Reading the interface between a minibinder and a Listeria metallopeptidase

The starting design is a helical minibinder of 66 residues, set against a largely helical surface of an M4 family metallopeptidase from Listeria seeligeri. Nothing here has been assayed: all structures and effects on binding are model predictions.

Target sequence, possibly a single domain: GEVYDYYKNIHQQESLDGRGGDINSFVNYGVDCNNAYWDGEVIIFGDGDKKNYKPFSGAKDIVAHELTHAVIQYSAKLDYQGQSGALNESFADIFGYFIAPNNWLIGEDVCIRGVKDEMVRSIKEPDKYNQAAHMDEYASLSITEDDDWGGIHYNSGIPNKAAYNTIVKIGKKKAERVYFRALFYYLTSQSQFIDAKNALHQAAKDLYGEEVAGKIAEAWLD

Starting design: QDFEEFFEELKNIPSEDLRDFIEFLREIAEEMGIPSEYSNLTEEDLKGMSKEELIQVIIELLQQLQ

Predicted structure:
């Protein structure tokens, strides 16, 4: 609604740098709201808020995550529910890492120090950041907005962990090509985790042969 | 049309991040051995482009990589 339109307008006007003087006059009030980090120099981009998060324009992994959703709609069109939705979220996180490979955390750069880190995810250790890391932890939730369309932001940890294992086993450069090929050539709107494993295996086989493909299969043992 | 929706969605992405994505796509193209008409664009060239031009480069790179 109105808040979404406000963030969209700010996002679009960022490219007109040099008009920041008036923004500085909107200094937030007091220390009781954690607004000390946000004293009029915070600009919210995308879906962030001013209370617990820095401006999203400085978090390349979050921007890359959102950009990747657009790319997914241009390619595999993964449905935003259930396992397909968890894959949608996972590919957005993974490509965020590929584009801005600072660390294995997604969203850390926008968190205010000492405030909630519940929005931070880890590709390496999702179970330390409130996500599933293995199929025996899969959350079987309803396909409703209230249940996060089947827990897609929680269950995305499972393919994220497999991606971490893949990157460690075959390296970032090969993983980028394998994931890119799987997304554009093999994944479809209703792909499940097993389909993603098979797609990545086939993509790796196409590009690098059986040895690399075997490492993909080992990476997805959960 | 997916192209039109994709173009409109990318307008919401800051130009700096669109340039980063172009660099990512060019790295993939280089690894695949695919020559690109955009391989000679410098960082200064990309900074001089409008957002619409940057998005068009992204679309063309994605098409070449498929």
């Amino acid at each position: 609604g109105e808040v979404y339109d406000y963030y969209k307008n700010i996002h679009q006007q960022e490219s007109l740098d040099g008009r920041g003087g008036d923004i500085n006059s909107f200094v937030n009030y007091g220390v009781d709201c954690n607004n000390a980090y946000w004293d009029g120099e915070v600009i919210i981009f995308g879906d962030g808020d001013k209370k617990n998060y820095k401006p999203f324009s400085g978090a390349k992994d979050i921007v890359a995550h959102e950009l990747t959703h657009a790319v997914i709609q241009y390619s595999a069109k993964l449905d935003y529910q259930g396992q397909s939705g968890a894959l949608n979220e996972s590919f957005a996180d993974i490509f965020g890492y590929f584009i801005a490979p600072n660390n294995w955390l997604i969203g850390e750069d926008v968190c205010i120090r000492g405030v909630k880190d519940e929005m931070v995810r880890s590709i390496k250790e999702p179970d330390k950041y409130n996500q599933a890391a293995h199929m025996d932890e899969y959350a079987s939730l309803s396909i409703t907005e209230d249940d996060d369309w089947g827990g897609i932001h929680y269950n995305s940890g499972i393919p994220n962990k497999a991606a971490y294992n893949t990157i460690v086993k075959i390296g970032k450069k090969k993983a980028e090509r394998v994931y890119f090929r799987a997304l554009f050539y093999y994944l479809t709107s209703q792909s499940q985790f097993i389909d993603a494993k098979n797609a990545l295996h086939q993509a790796a086989k196409d590009l690098y042969g059986e040895e690399v493909a075997g490492k993909i299969a080992e990476a997805w043992l959960d | 049309q997916d192209f039109e929706e994709f173009f409109e969605e990318l307008k919401n992405i800051p130009s700096e991040d669109l340039r980063d994505f172009i660099e990512f796509l060019r790295e993939i193209a280089e690894e695949m051995g695919i020559p690109s008409e955009y391989s000679n664009l410098t960082e200064e060239d990309l900074k001089g482009m409008s957002k619409e031009e940057l998005i068009q480069v992204i679309i063309e790179l994605l098409q070449q990589l498929q």

The binder's second helix lays F21, F24, L25 and I28 across a hydrophobic patch including target L67, I99 and F180, while binder E16 and D20 form salt bridges with target K60. From the first and fourth helices, binder F6 and L62 both reach target Y74. Mutations are always in the binder, and each variant is compared with the parent sequence, the best design up to that point.

Is P14H/D17M a gain or a loss for binding? A predicted loss. Loop residue P14 only grazes target V63, whereas histidine rests on target F56. In the second helix, methionine keeps the contact of D17 with target V63 and adds K60 and A64. These added contacts do not explain the loss; giving up proline's rigidity might.

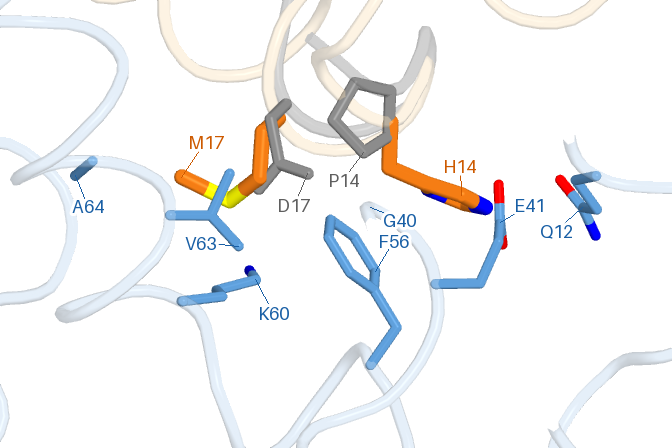
P14H and D17M near target F56, K60, V63 and A64, with old side chains gray, new ones orange and target residues blue. In every panel, a dashed line is a polar contact in that particular model; the text goes by what most predictions agree on, which may be fewer bonds.

Which label fits P14T/E31D: beneficial, detrimental or neutral? Strongly detrimental, by prediction. The variant has no reliable placement on the target. It replaces the loop proline again and shortens E31, which lies against target K173 and R177 in the parent. Either mutation could be responsible.

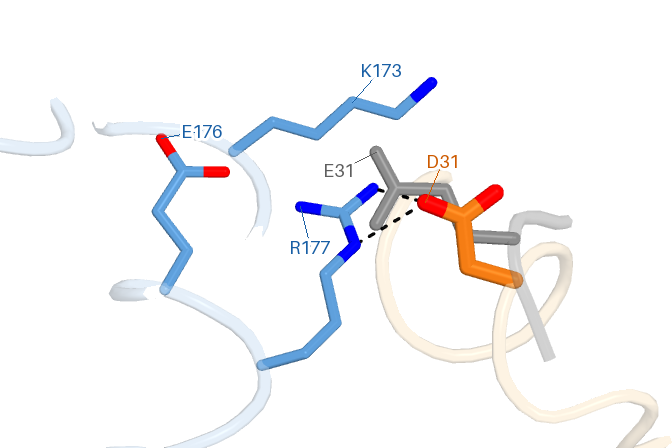
E31D beside target K173, E176 and R177.

Is the interaction likely to be reinforced by D2E/L18Y? No, it is likely to be severely undermined, with no dependable pose. D2, near the N-terminus, only brushes target Y74, as second-helix L18 does target L67. Such light contacts explain little, though a bulky tyrosine might disturb the binder's own packing.

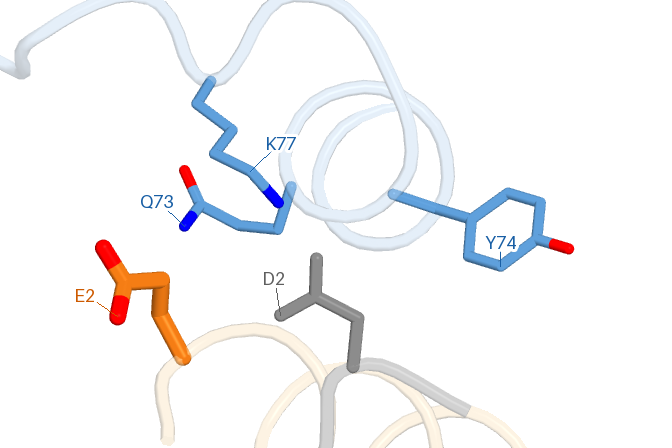
D2E overlaid on the parent's pose, near target Q73, Y74 and K77.

Would F3D/I13F bind better or worse than the parent sequence? Better, the model predicts. In the first helix, F3 has no steady contact, but aspartate packs against target Y74 and hydrogen-bonds to it. In the following loop, I13 touches target V63 and L67, while phenylalanine covers target E66 and L67 as the pose shifts. A polar partner for tyrosine and a broader hydrophobic face may both help. Both mutations are carried forward.

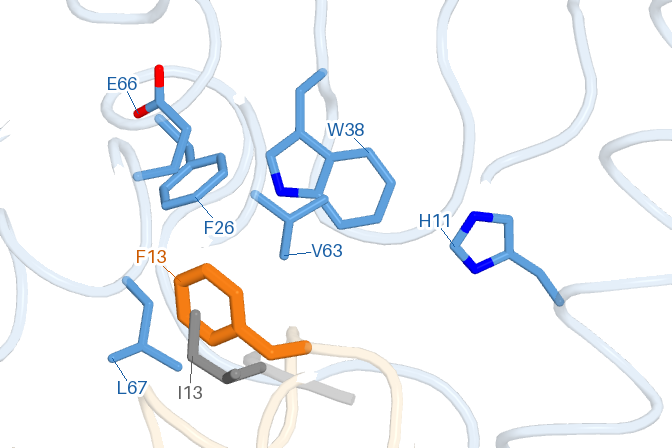
I13F among target residues including V63, E66 and L67.

Is binding stronger or weaker with D3F/F6L? Weaker, as modelled. Restoring phenylalanine at position 3 gives up the hydrogen bond and packing with target Y74. Leucine at 6 keeps target A70 and Y74 but loses V71, and the pose moves. Both mutations plausibly loosen the first helix's hold.

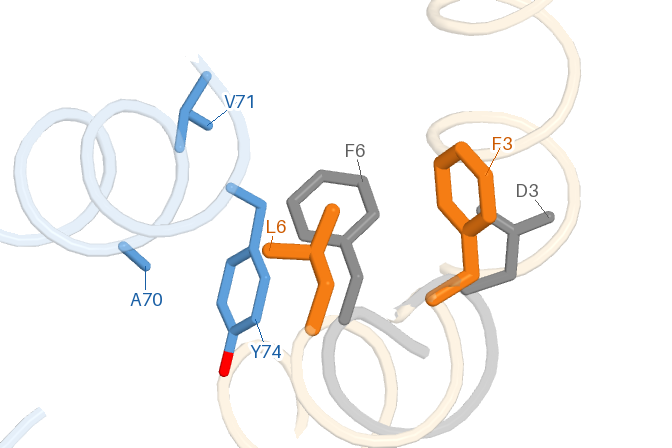
D3F and F6L beside target A70, V71 and Y74.

Is D3Y/S15N worse at binding than the parent sequence? Yes, it is predicted to be worse. Tyrosine at 3 scarcely meets target Y74, and the aspartate's hydrogen bond disappears. Position 15, in the second helix, has no steady contact either way, so the lost bond is the likelier cause.

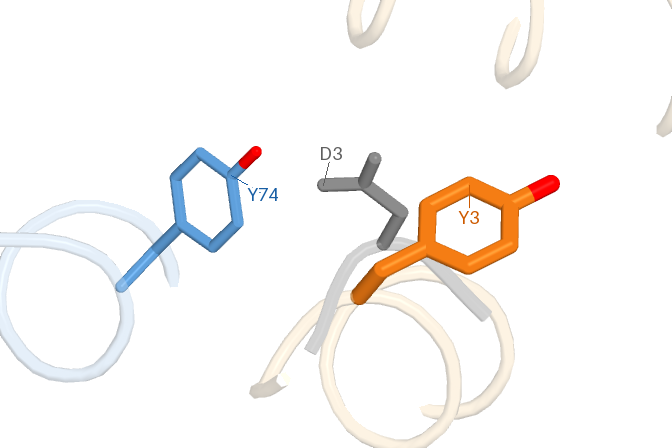
D3Y next to target Y74.

Does F13W/L65V amount to a gain or a loss? A large predicted loss, leaving no trustworthy pose. Tryptophan may be too bulky where F13 meets target E66 and L67, and valine may be too short to replace fourth-helix L65 against target F180. The two effects cannot be separated.

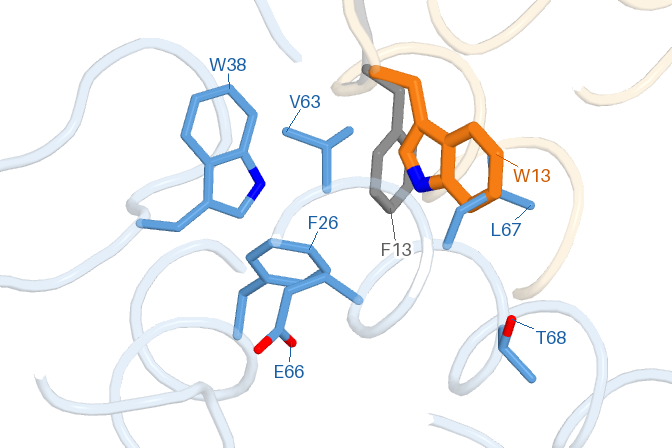
F13W overlaid on the parent's pose, near target V63, E66 and L67.

Is F6D/E52D beneficial, detrimental or neutral? Highly detrimental in the model, which cannot place it with confidence. Fourth-helix E52 has no steady target contact, but F6 covers target A70, V71 and Y74. Putting a small, charged group on that nonpolar surface is the probable cause.

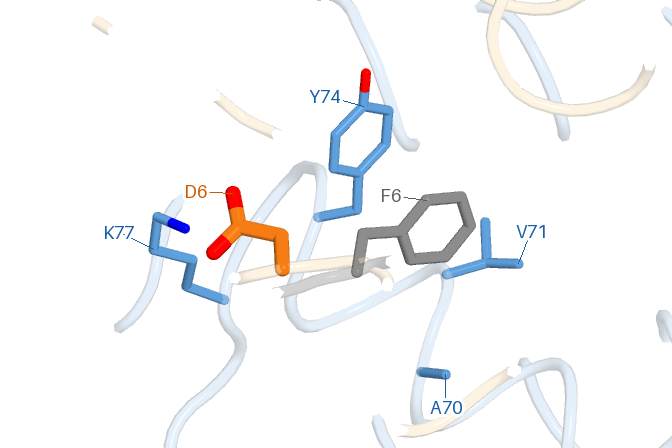
F6D overlaid on the parent's pose, near target A70, V71 and Y74.

Is D17I/F24W likely to reinforce the interaction? Yes, it is likely reinforced. Isoleucine extends position 17 from target V63 to K60 and A64, much as methionine did. Tryptophan keeps the contacts of F24 with target F95, F98, I99 and E176, adds F180, and hydrogen-bonds to E176. Its ring NH seems suited to a hydrophobic site with an acidic rim. The pose shifts, and binder E16 now packs on target F56 and K60. Both mutations join the parent sequence.

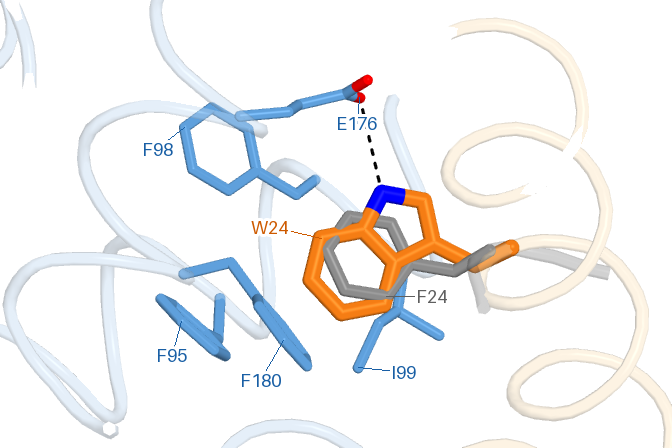
F24W with target F95, F98, I99, E176 and F180.

Would F13V/M32K bind better or worse than the parent? Far worse, by prediction, and no credible pose emerges. Valine offers less surface than F13 for target E66 and L67. Lysine puts a positive charge at the end of the second helix, where M32 packed on target R177 in the starting design. Lost packing, repulsion or both could be at work.

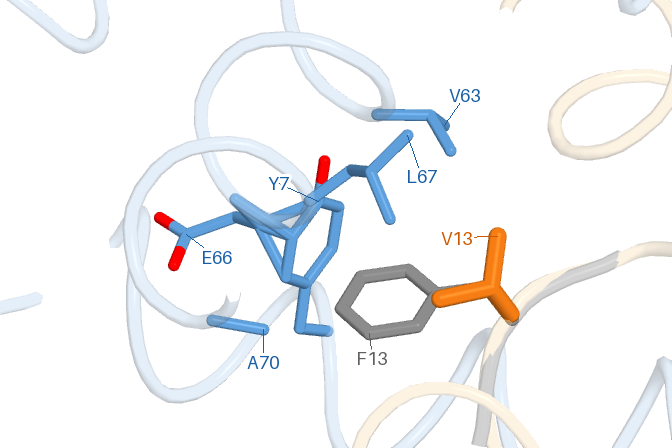
F13V overlaid on the parent's pose, near target V63, E66 and L67.

Which word suits the binding of P14R/E16M, stronger or weaker? Weaker, according to the model. P14 by now rests on target F56 and V63; arginine instead meets target F45 and hydrogen-bonds to the backbone of G46. Methionine loses the packing of E16 and its salt bridge to target K60. The binder shifts, trading the bond between D3 and target Y74 for a salt bridge to target K50. The new contacts apparently do not repay the old.

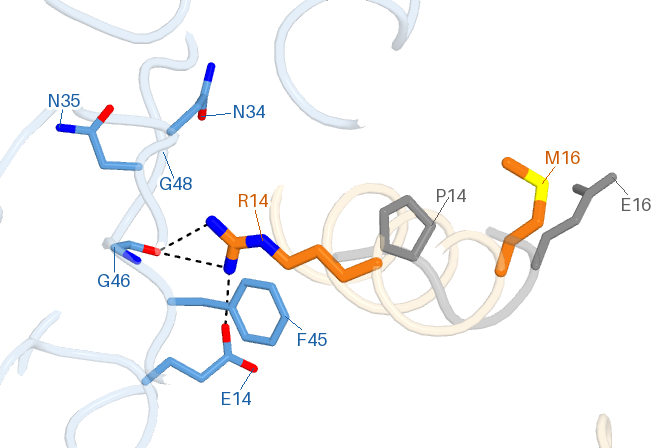
P14R and E16M near target F45, G46 and G48, with the old binder overlaid on the new pose.

Does Q1M/E31D bind worse than the parent sequence? No, it is predicted to bind better. Q1 has no steady contact, whereas M1 packs on target Q73 and Y74 and makes a backbone hydrogen bond with Q73. E31 pairs with target K173 but sits near the like-charged E176. The shorter aspartate avoids that acid and forms salt bridges with target K173 and R177, though the backbone bond to R177 goes.

Elsewhere, binder L65 gains a backbone hydrogen bond to target Y185, while D2 loses target Y74 and K77, and I17 loses A64. E31D fared badly alongside P14T, so its partner mutation or the surrounding sequence seems to matter. Both mutations are kept.

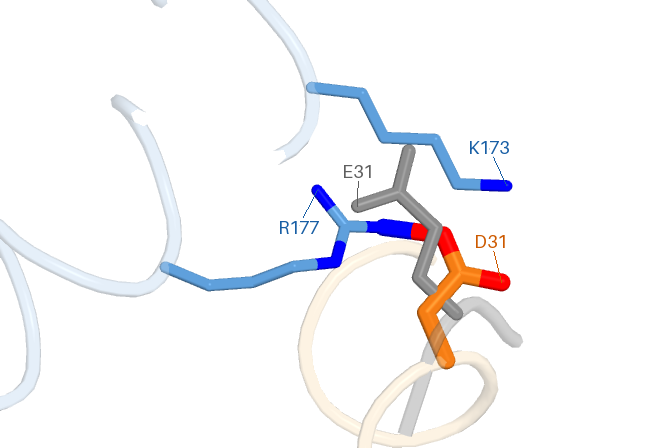
E31D with target K173 and R177.

Is S36T/Q66R a gain or a loss for binding? Seemingly neither; the prediction is a wash. Loop position 36 makes no steady contact either way. At the C-terminus, arginine repeats glutamine's packing on target F184 and backbone bond to Y185. The pose shifts and binder L65 loses its bond to Y185, at no evident cost. The parent stays.

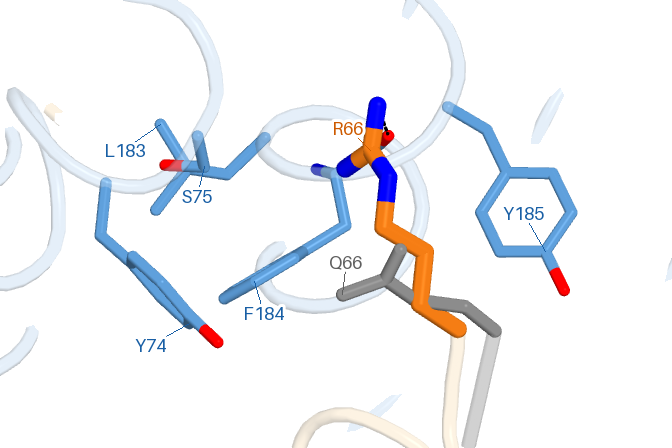
Q66R near target Y74, F184 and Y185.

Should D20S/Q66R be labelled beneficial, detrimental or neutral? Neutral, as computed. Serine replaces the salt bridge from D20 to target K60 with a hydrogen bond. Arginine keeps the earlier contacts and also packs on target Y74 and bonds to its backbone. The changes may offset each other, or both may matter little. The parent is retained.

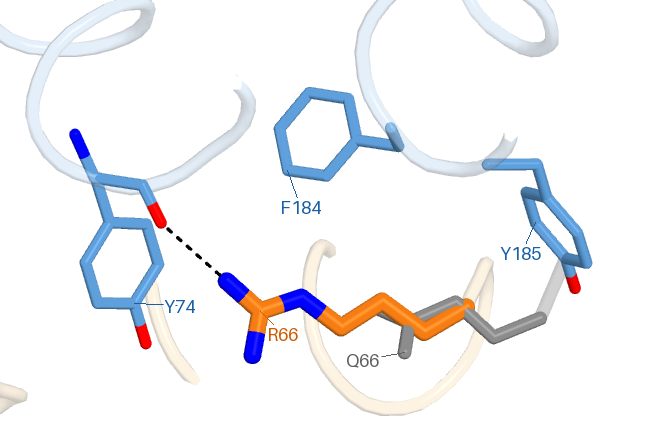
Q66R beside target Y74, F184 and Y185.

Is F21Y/E27G likely to reinforce binding? No, it is likely undermined. Tyrosine keeps the contacts of F21 with target L67, V71 and I99 and adds a hydrogen bond to T68. Glycine removes the repulsion between E27 and target E176 while keeping a backbone bond to R177. These contacts do not account for the loss, but burying a hydroxyl can be costly, and glycine tends to destabilize helices.

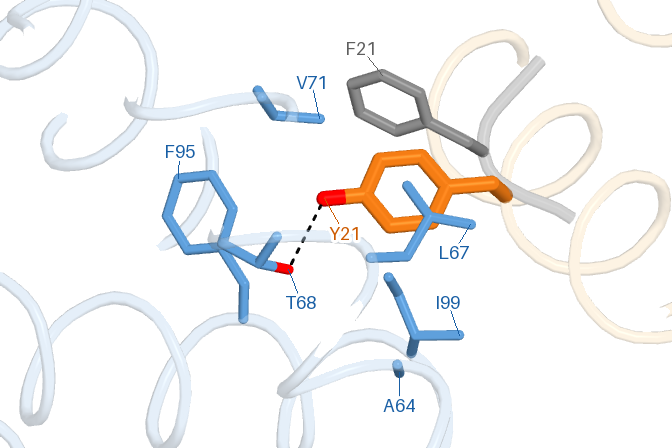
F21Y among target L67, T68, V71 and I99.

Would F6M/Q66V bind better or worse than the parent? About the same, the model suggests. Methionine reaches target A70, V71 and Y74 just as F6 does, so an aromatic ring seems optional here. Valine stays on target F184, although binder positions 65 and 66 lose their backbone bonds to target Y185. Neither mutation is adopted.

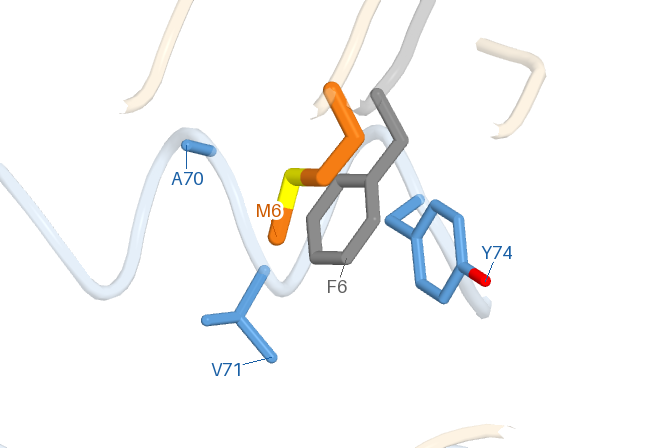
F6M against target A70, V71 and Y74.

Does E27I/L62K make binding stronger or weaker? Much weaker, by prediction. Isoleucine escapes the repulsion from target E176 but loses the backbone bond to R177. L62 nestles among target Y74, F180 and F184; lysine loses F180 and brings a charge into this aromatic cluster, which is probably costly. Binder D31 also stops packing on target K173.

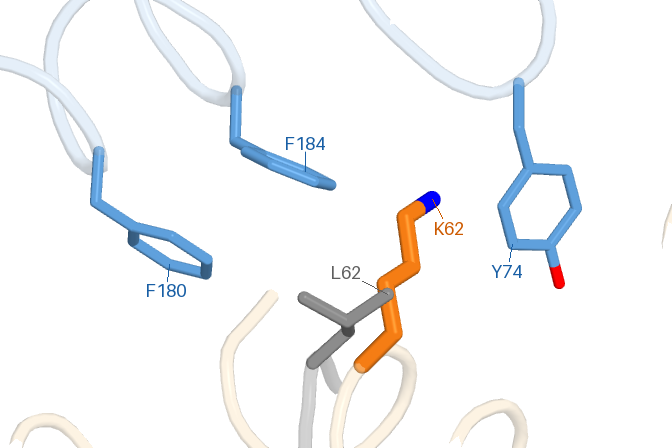
L62K with target Y74, F180 and F184.

Is S15A/L62S worse at binding than the parent sequence? Yes, the model expects it to be. Position 15 again has no steady contact. Serine at 62 loses target F180 and F184 and only skims Y74, probably leaving the cluster unfilled. Binder I17 exchanges target L67 for A64, and L65 loses its bond to target Y185.

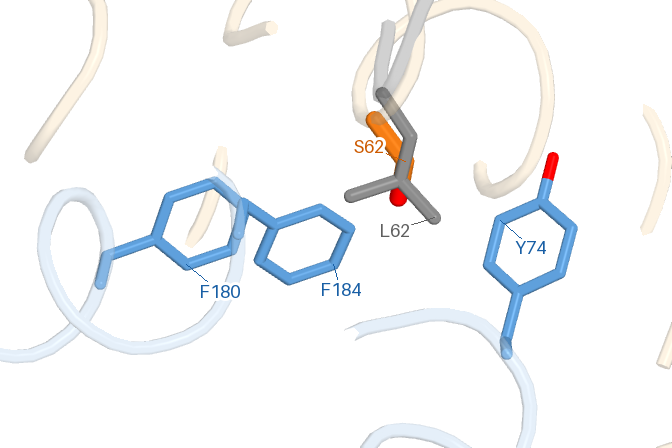
L62S beside target Y74, F180 and F184.

The best design overall is Q1M/F3D/I13F/D17I/F24W/E31D, predicted to bind far better than the starting design, with a confidently modelled interface.

Final design: MDDEEFFEELKNFPSEILRDFIEWLREIAEDMGIPSEYSNLTEEDLKGMSKEELIQVIIELLQQLQ

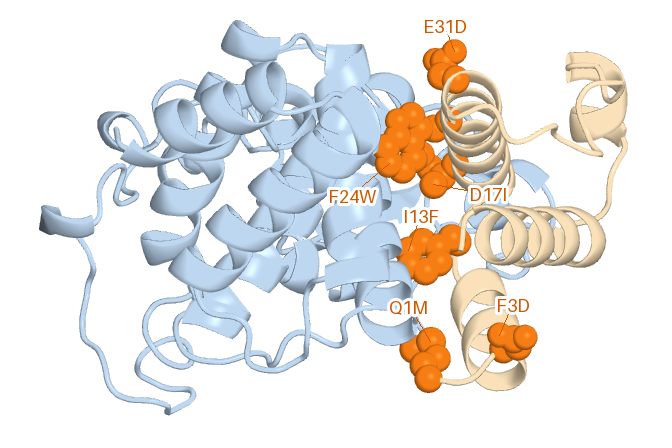
The final complex, with the target pale blue, the binder pale orange and side chains that differ from the start as orange spheres.

The predictions favor a hydrophobic center with matched polar edges, though the mutations came in pairs and individual credit is uncertain. In the binder's second helix, they favor isoleucine at 17 over target V63, phenylalanine at 21 against target L67, V71 and I99, and tryptophan at 24, packed by target F95 and F98 and bonded to E176. Binder position 6 suits phenylalanine or methionine, 13 suits phenylalanine, and 62 suits leucine among the target's aromatic rings. At the edges, the preference is for binder M1 and D3 by target Y74, E16 by target K60, and D31 by target K173 and R177. Binder positions 20 and 66 appear more forgiving.

The same predictions argue against charged or small polar side chains at binder positions 6 and 62, aromatic rings at 3, markedly larger or smaller residues at 13, and replacing P14.